Single substitutions in a minibinder designed against a bacterial methylmalonyl-CoA epimerase

The starting design was a helical minibinder of 63 residues that could not be placed with confidence on its target, a bacterial methylmalonyl-CoA epimerase. All structures and outcomes described here were computed, and none was measured. Each round compared one binder substitution with the baseline, the best design up to that point.

Target sequence: MIRKIDHIGIAVADAAAALKVFRDALGLELVGTEPVPSQKLVSYHLRVGESNLELLVPSDPESVIARFLEKRGPGIHHIALAVEDIAAEVERMKAAGLQPLAEKPSLGAGGKQVLFFHPQTTGGVLLELCQGSDGAEDGRSGPPA

Starting binder sequence: SNMTEEEKKQFVEDLLKMMMEEEPEFFEDENGEISEKEIEFFRRALREAKSKEEAHLIVAQVF

The predicted pose of the binder on its target:
Amino acid sequence: MIRKIDHIGIAVADAAAALKVFRDALGLELVGTEPVPSQKLVSYHLRVGESNLELLVPSDPESVIARFLEKRGPGIHHIALAVEDIAAEVERMKAAGLQPLAEKPSLGAGGKQVLFFHPQTTGGVLLELCQGSDGAEDGRSGPPA
Amino acid sequence: SNMTEEEKKQFVEDLLKMMMEEEPEFFEDENGEISEKEIEFFRRALREAKSKEEAHLIVAQVF
């Protein structure tokens, strides 16, 4: 079951310029900054209700996201949907003709399982499914003893 | 993962093939011709990934 939009990834070249828009002008709260050295980027997390905007900023000219920016410019990169059971949702989406990029989920930011789908099978949108707890959202733990 | 060196090389080449099919513009020079320099850039990025999971996340960055 899809529960919510977990985040929207936005490729931008300059964190300070983007934060002037999203944090300062729009008033969104910067709730985290996550370096991702393996992808040569820094992710800036801005809270919007139960969802985040994630600004994806290259930290190195050899970053693949830097090449995305060079070829396509800044903008929305992907939409991530939070799911309760990623394996079940992947099977259901495959039966509907959507094509995942990989056979199995990967470990993504924050320890979440993630899986992207081919944009050609989703109407041109890079779609991510993610599974993982974002804290107390579901409130499933009982009171301590 | 515990792939052999040959299995890892084949995995990287399979991912490159998919990337070139889906997003050919990233592998072309200013004249629209296949650029070996750009192919090698992405091959190196994928070979430096420390797991299959990291490699798939790198692929997603160009979609």

In round 1, with E38L introduced in helix 2, the binder was predicted to bind about as before. The leucine lay against target R67, but exchanging an acid for a hydrophobic side chain there brought no clear advantage, and the starting design remained the baseline.

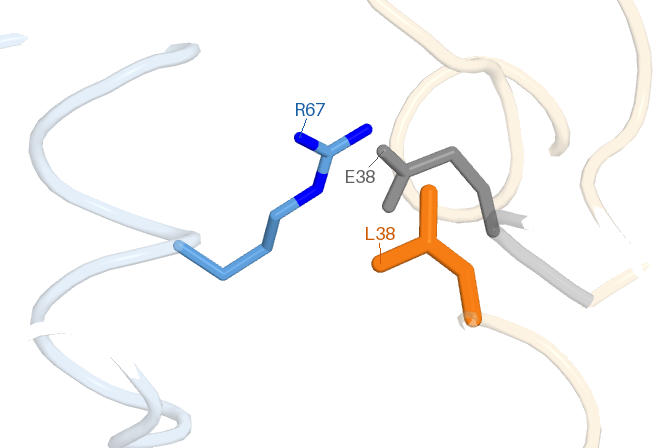
E38L beside target R67, with the old side chain in gray, the new one in orange and target residues in blue. In every panel, a dashed line is a polar contact in that particular model; the description keeps to bonds found in a majority of the models.

In round 2, where A45M was made in helix 2, predicted affinity was essentially preserved. Methionine offered a longer nonpolar side chain than alanine, yet the binder still had no reliable placement. It was not kept.

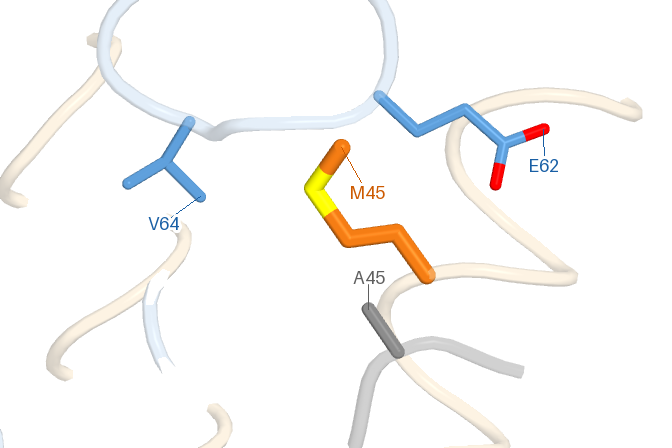
A45M with target E62 and V64.

In round 3, F63M, at the binder's C-terminus, left it about equally potent in the prediction. The pose was uncertain with either the aromatic ring or the flexible thioether, so no contacts could be compared. Phenylalanine stayed.

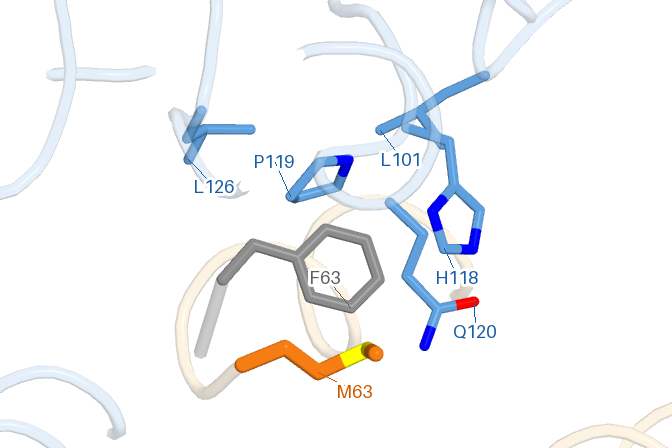
F63M with target L101, H118, P119, Q120 and L126.

In round 4, once I58Y was placed in helix 3, modelled binding was much as before. Replacing a branched aliphatic side chain with a larger aromatic one did not settle the pose, and the baseline was unchanged.

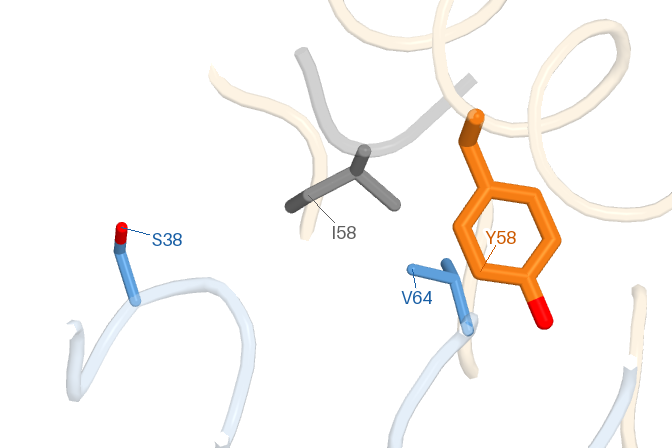
I58Y with target S38 and V64.

In round 5, where E22Y was made in helix 1, predicted affinity climbed sharply. The binder now took up a defined position, with the tyrosine resting against target H118 and Q120. An aromatic ring offers histidine and glutamine a broad, flat surface that glutamate lacks, which may have helped anchor the binder. E22Y entered the baseline.

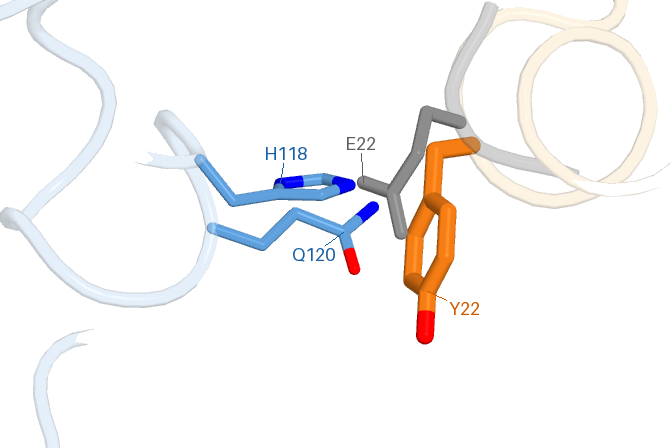
E22Y with target H118 and Q120.

In round 6, F41Q in helix 2 rendered the binder less potent in the prediction. The phenylalanine had covered target E62, S63, V64 and R67, where a loop runs into a helix, whereas glutamine reached only E62. Binder F42 also lost target R67, and binder F26 shifted from target F68 and K71 toward V64. New backbone hydrogen bonds nearby apparently did not make up for the missing ring, and F41 was retained.

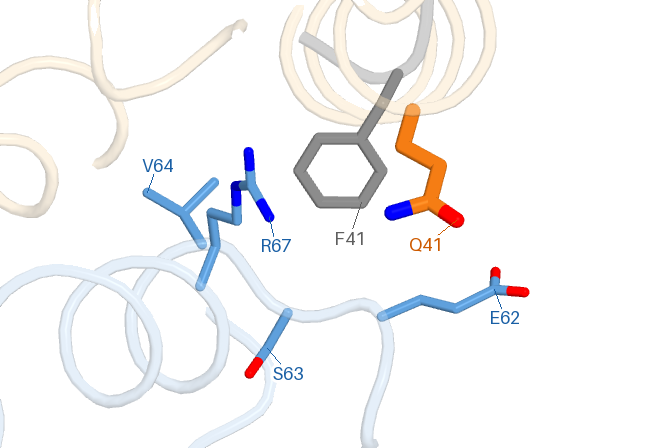
F41Q with target E62, S63, V64 and R67.

In round 7, with F41Y at the same position, the binder was predicted to bind more loosely. Tyrosine hydrogen-bonded to the backbone of target E62 and V64 and still lay against E62 and R67. However, the packing against S63 and V64 was gone, as was the contact of binder F42 with target R67. Accommodating the hydroxyl may have cost the ring its close fit. The baseline stood.

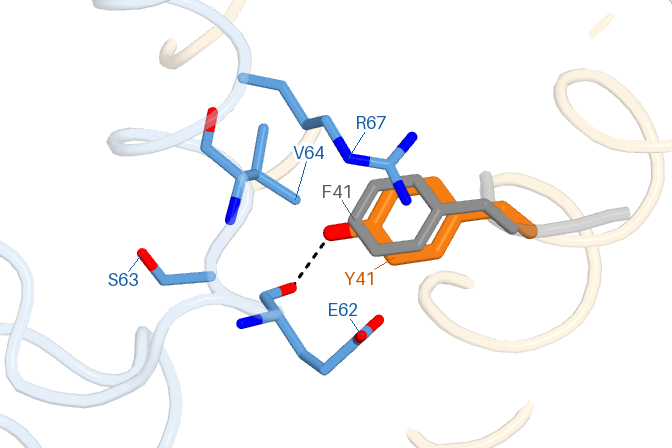
F41Y with target E62, S63, V64 and R67.

In round 8, where E48M was made in helix 2, computed affinity slipped. The glutamate had formed a salt bridge with target K40, while methionine found no lasting partner. Losing the charge pair without gaining any packing was the likely cause, and E48 was kept.

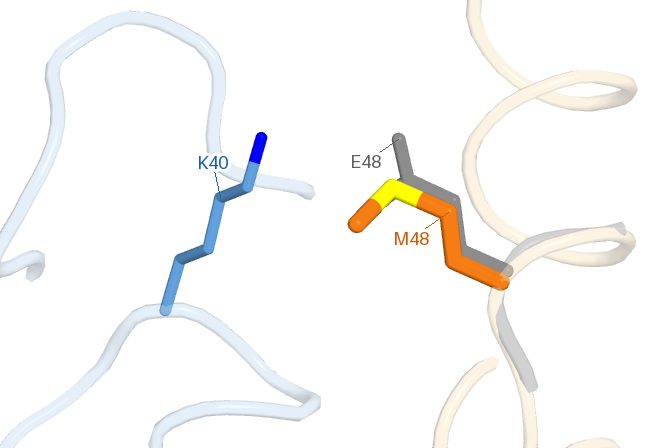
E48M with target K40.

In round 9, E38Y left the binder far less potent in the prediction. In the baseline, the glutamate formed a salt bridge with target R67; with tyrosine, the complex could no longer be modelled reliably. Loss of the charge, the added bulk or both could have been responsible. Leucine had been neutral here in round 1, but in a design with no settled pose to lose. E38 stayed.

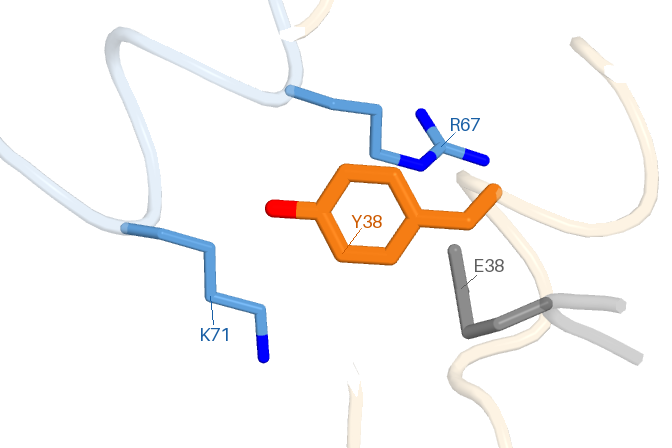
E38Y, with the variant overlaid on the earlier design's pose, beside target R67 and K71.

In round 10, once Q61W was introduced in helix 3, the binder was predicted to bind more tightly. The glutamine had touched target Q39 and V64 and made hydrogen bonds involving Q39, I65 and H77. Tryptophan kept a hydrogen bond to Q39 and settled among target A11, L41, L56, V64, I65, F68 and H77. The indole seemed well suited to this largely hydrophobic pocket, combining a wide nonpolar face with one hydrogen-bond donor. Q61W joined E22Y in the baseline.

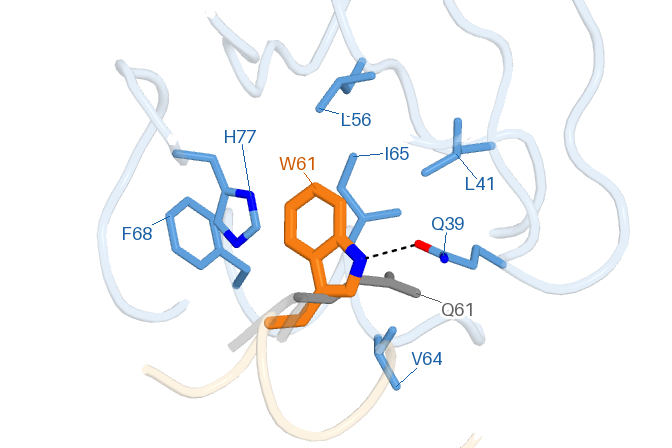
Q61W with target Q39, L41, L56, V64, I65, F68 and H77.

In round 11, where L57F was made in helix 3, predicted affinity rose. Leucine had contacted target F116 and A145; phenylalanine kept F116 and exchanged A145 for Q39 and V114. The larger ring probably covered the nonpolar strand residues V114 and F116 more fully. Other contacts also shifted, including new hydrogen bonds from binder Y22 to target Q99 and from binder H56 to target S106. L57F was carried forward.

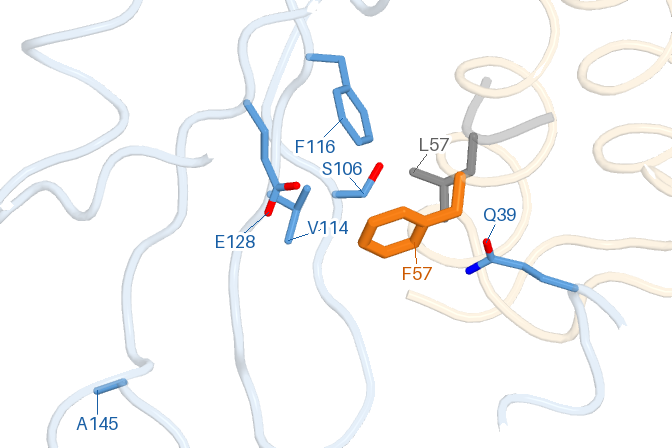
L57F with target Q39, S106, V114, F116, E128 and A145.

In round 12, the reversion W61Q made the binder much less potent in the prediction. With the tryptophan removed from its pocket, no dependable pose remained. Glutamine had supported a pose before L57F was added, so the design may have come to rely more heavily on the indole as an anchor. W61 was retained.

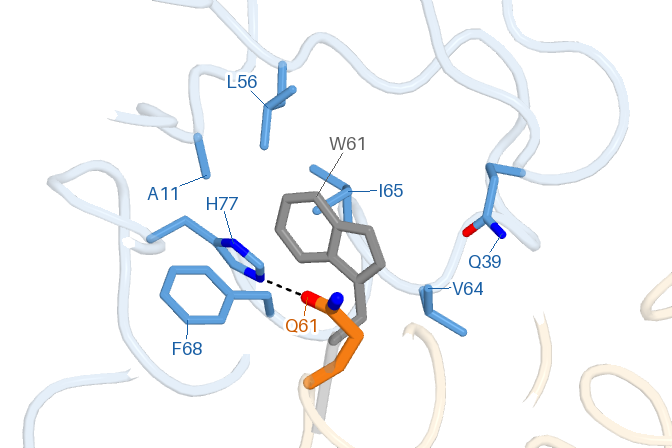
W61Q with target A11, Q39, L56, V64, I65, F68 and H77.

In round 13, with E23N in the loop after helix 1, the binder was expected to bind about as before. A salt bridge with target R72 gave way to a glancing contact, while small gains and losses occurred elsewhere. This charge pair appeared more dispensable than those lost in rounds 8 and 9, perhaps because it was exposed to solvent. The baseline kept E23.

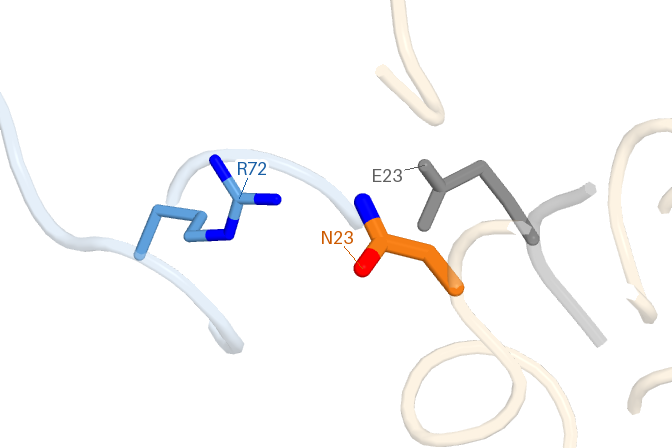
E23N with target R72.

In round 14, where W61Y was made, predicted affinity fell steeply. Tyrosine still met target L41, I65 and H77 and newly reached H78, F116 and P143, but it lost A11, L56, V64, F68 and the hydrogen bond to Q39. Aromatic character alone was evidently insufficient, and the pocket seemed to require the size and shape of the indole. Tryptophan again stayed.

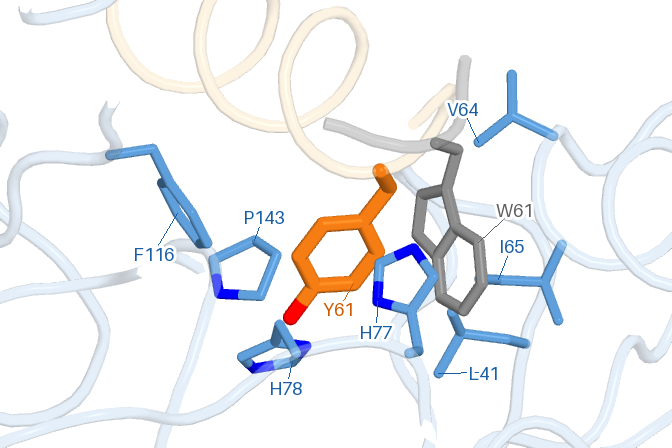
W61Y with target L41, V64, I65, H77, H78, F116 and P143.

In round 15, F41Y, now on the baseline carrying L57F and Q61W, rendered the binder less potent in the prediction. Tyrosine hydrogen-bonded to the backbone of target E62, S63 and V64 and lay against V64 and R67, but no longer against E62 or S63. Binder F42 lost target V64. Both replacements tried at position 41 were more polar and reduced the packing there, suggesting that hydrogen bonds were a poor trade at this site. F41 was kept.

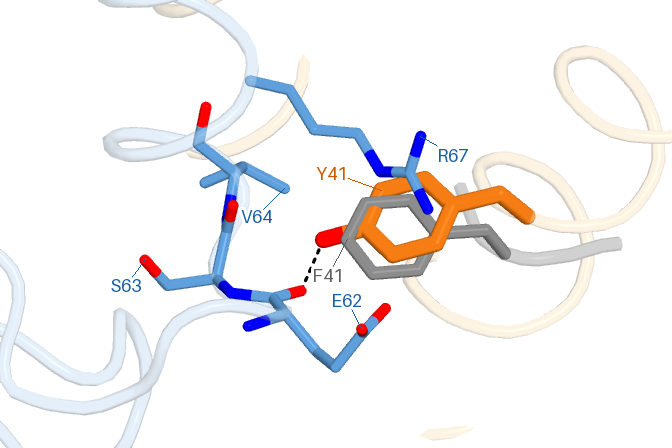
F41Y with target E62, S63, V64 and R67.

In round 16, once H56Q was introduced in helix 3, the binder was predicted to bind more tightly. Histidine had touched target A102 and hydrogen-bonded to S106. Glutamine instead fitted against L101, A102, L115 and F116 and hydrogen-bonded to the backbone of V114 and F116. Its flexible side chain ends in an amide that can both donate and accept, which probably suited the edge of this strand. Binder E53 also gained contact with target K104 and P105, and binder F57 with target S106. The hydrogen bond from binder Y22 to target Q99 was lost, as in rounds 13 to 15, so it did not track the outcomes. H56Q was adopted.

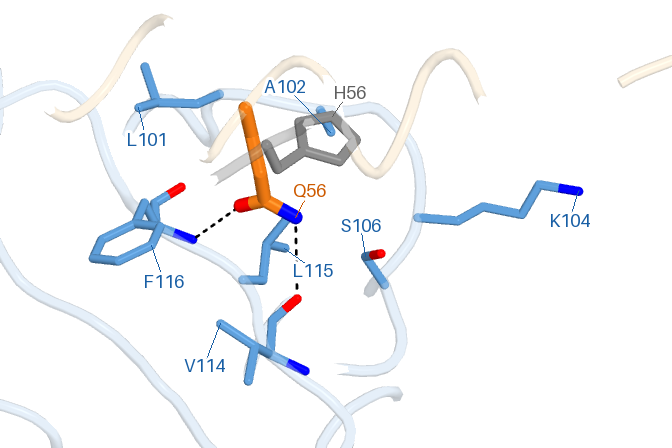
H56Q with target L101, A102, K104, S106, V114, L115 and F116.

The best design overall was therefore E22Y+H56Q+L57F+Q61W. It had a confidently modelled interface and was predicted to bind far better than the starting design.

Final binder sequence: SNMTEEEKKQFVEDLLKMMMEYEPEFFEDENGEISEKEIEFFRRALREAKSKEEAQFIVAWVF

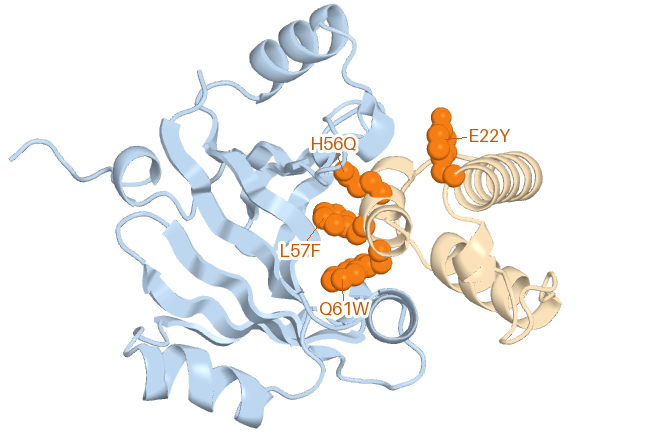
The whole final complex, with the target in pale blue, the binder in pale orange and side chains that differ from the start as orange spheres.

Taken together, the predictions favored an interface centered on binder helix 3. They called for tryptophan at position 61 in the hydrophobic pocket around target L41, L56, I65 and F68, phenylalanine at 57 over target V114 and F116, and glutamine at 56 to pair with the backbone of that strand. Around this core, they favored tyrosine at binder position 22 against target H118 and Q120, phenylalanine at 41 across target E62, S63, V64 and R67, and glutamates at 38 and 48, which had paired with target R67 and K40, although the K40 pair was not among the final model's contacts. The charge at binder position 23 appeared optional, and positions 45, 58 and 63 were tested only before a pose emerged, leaving their preferences open. The predictions argued against glutamine or tyrosine at 61 and 41, tyrosine at 38 and methionine at 48.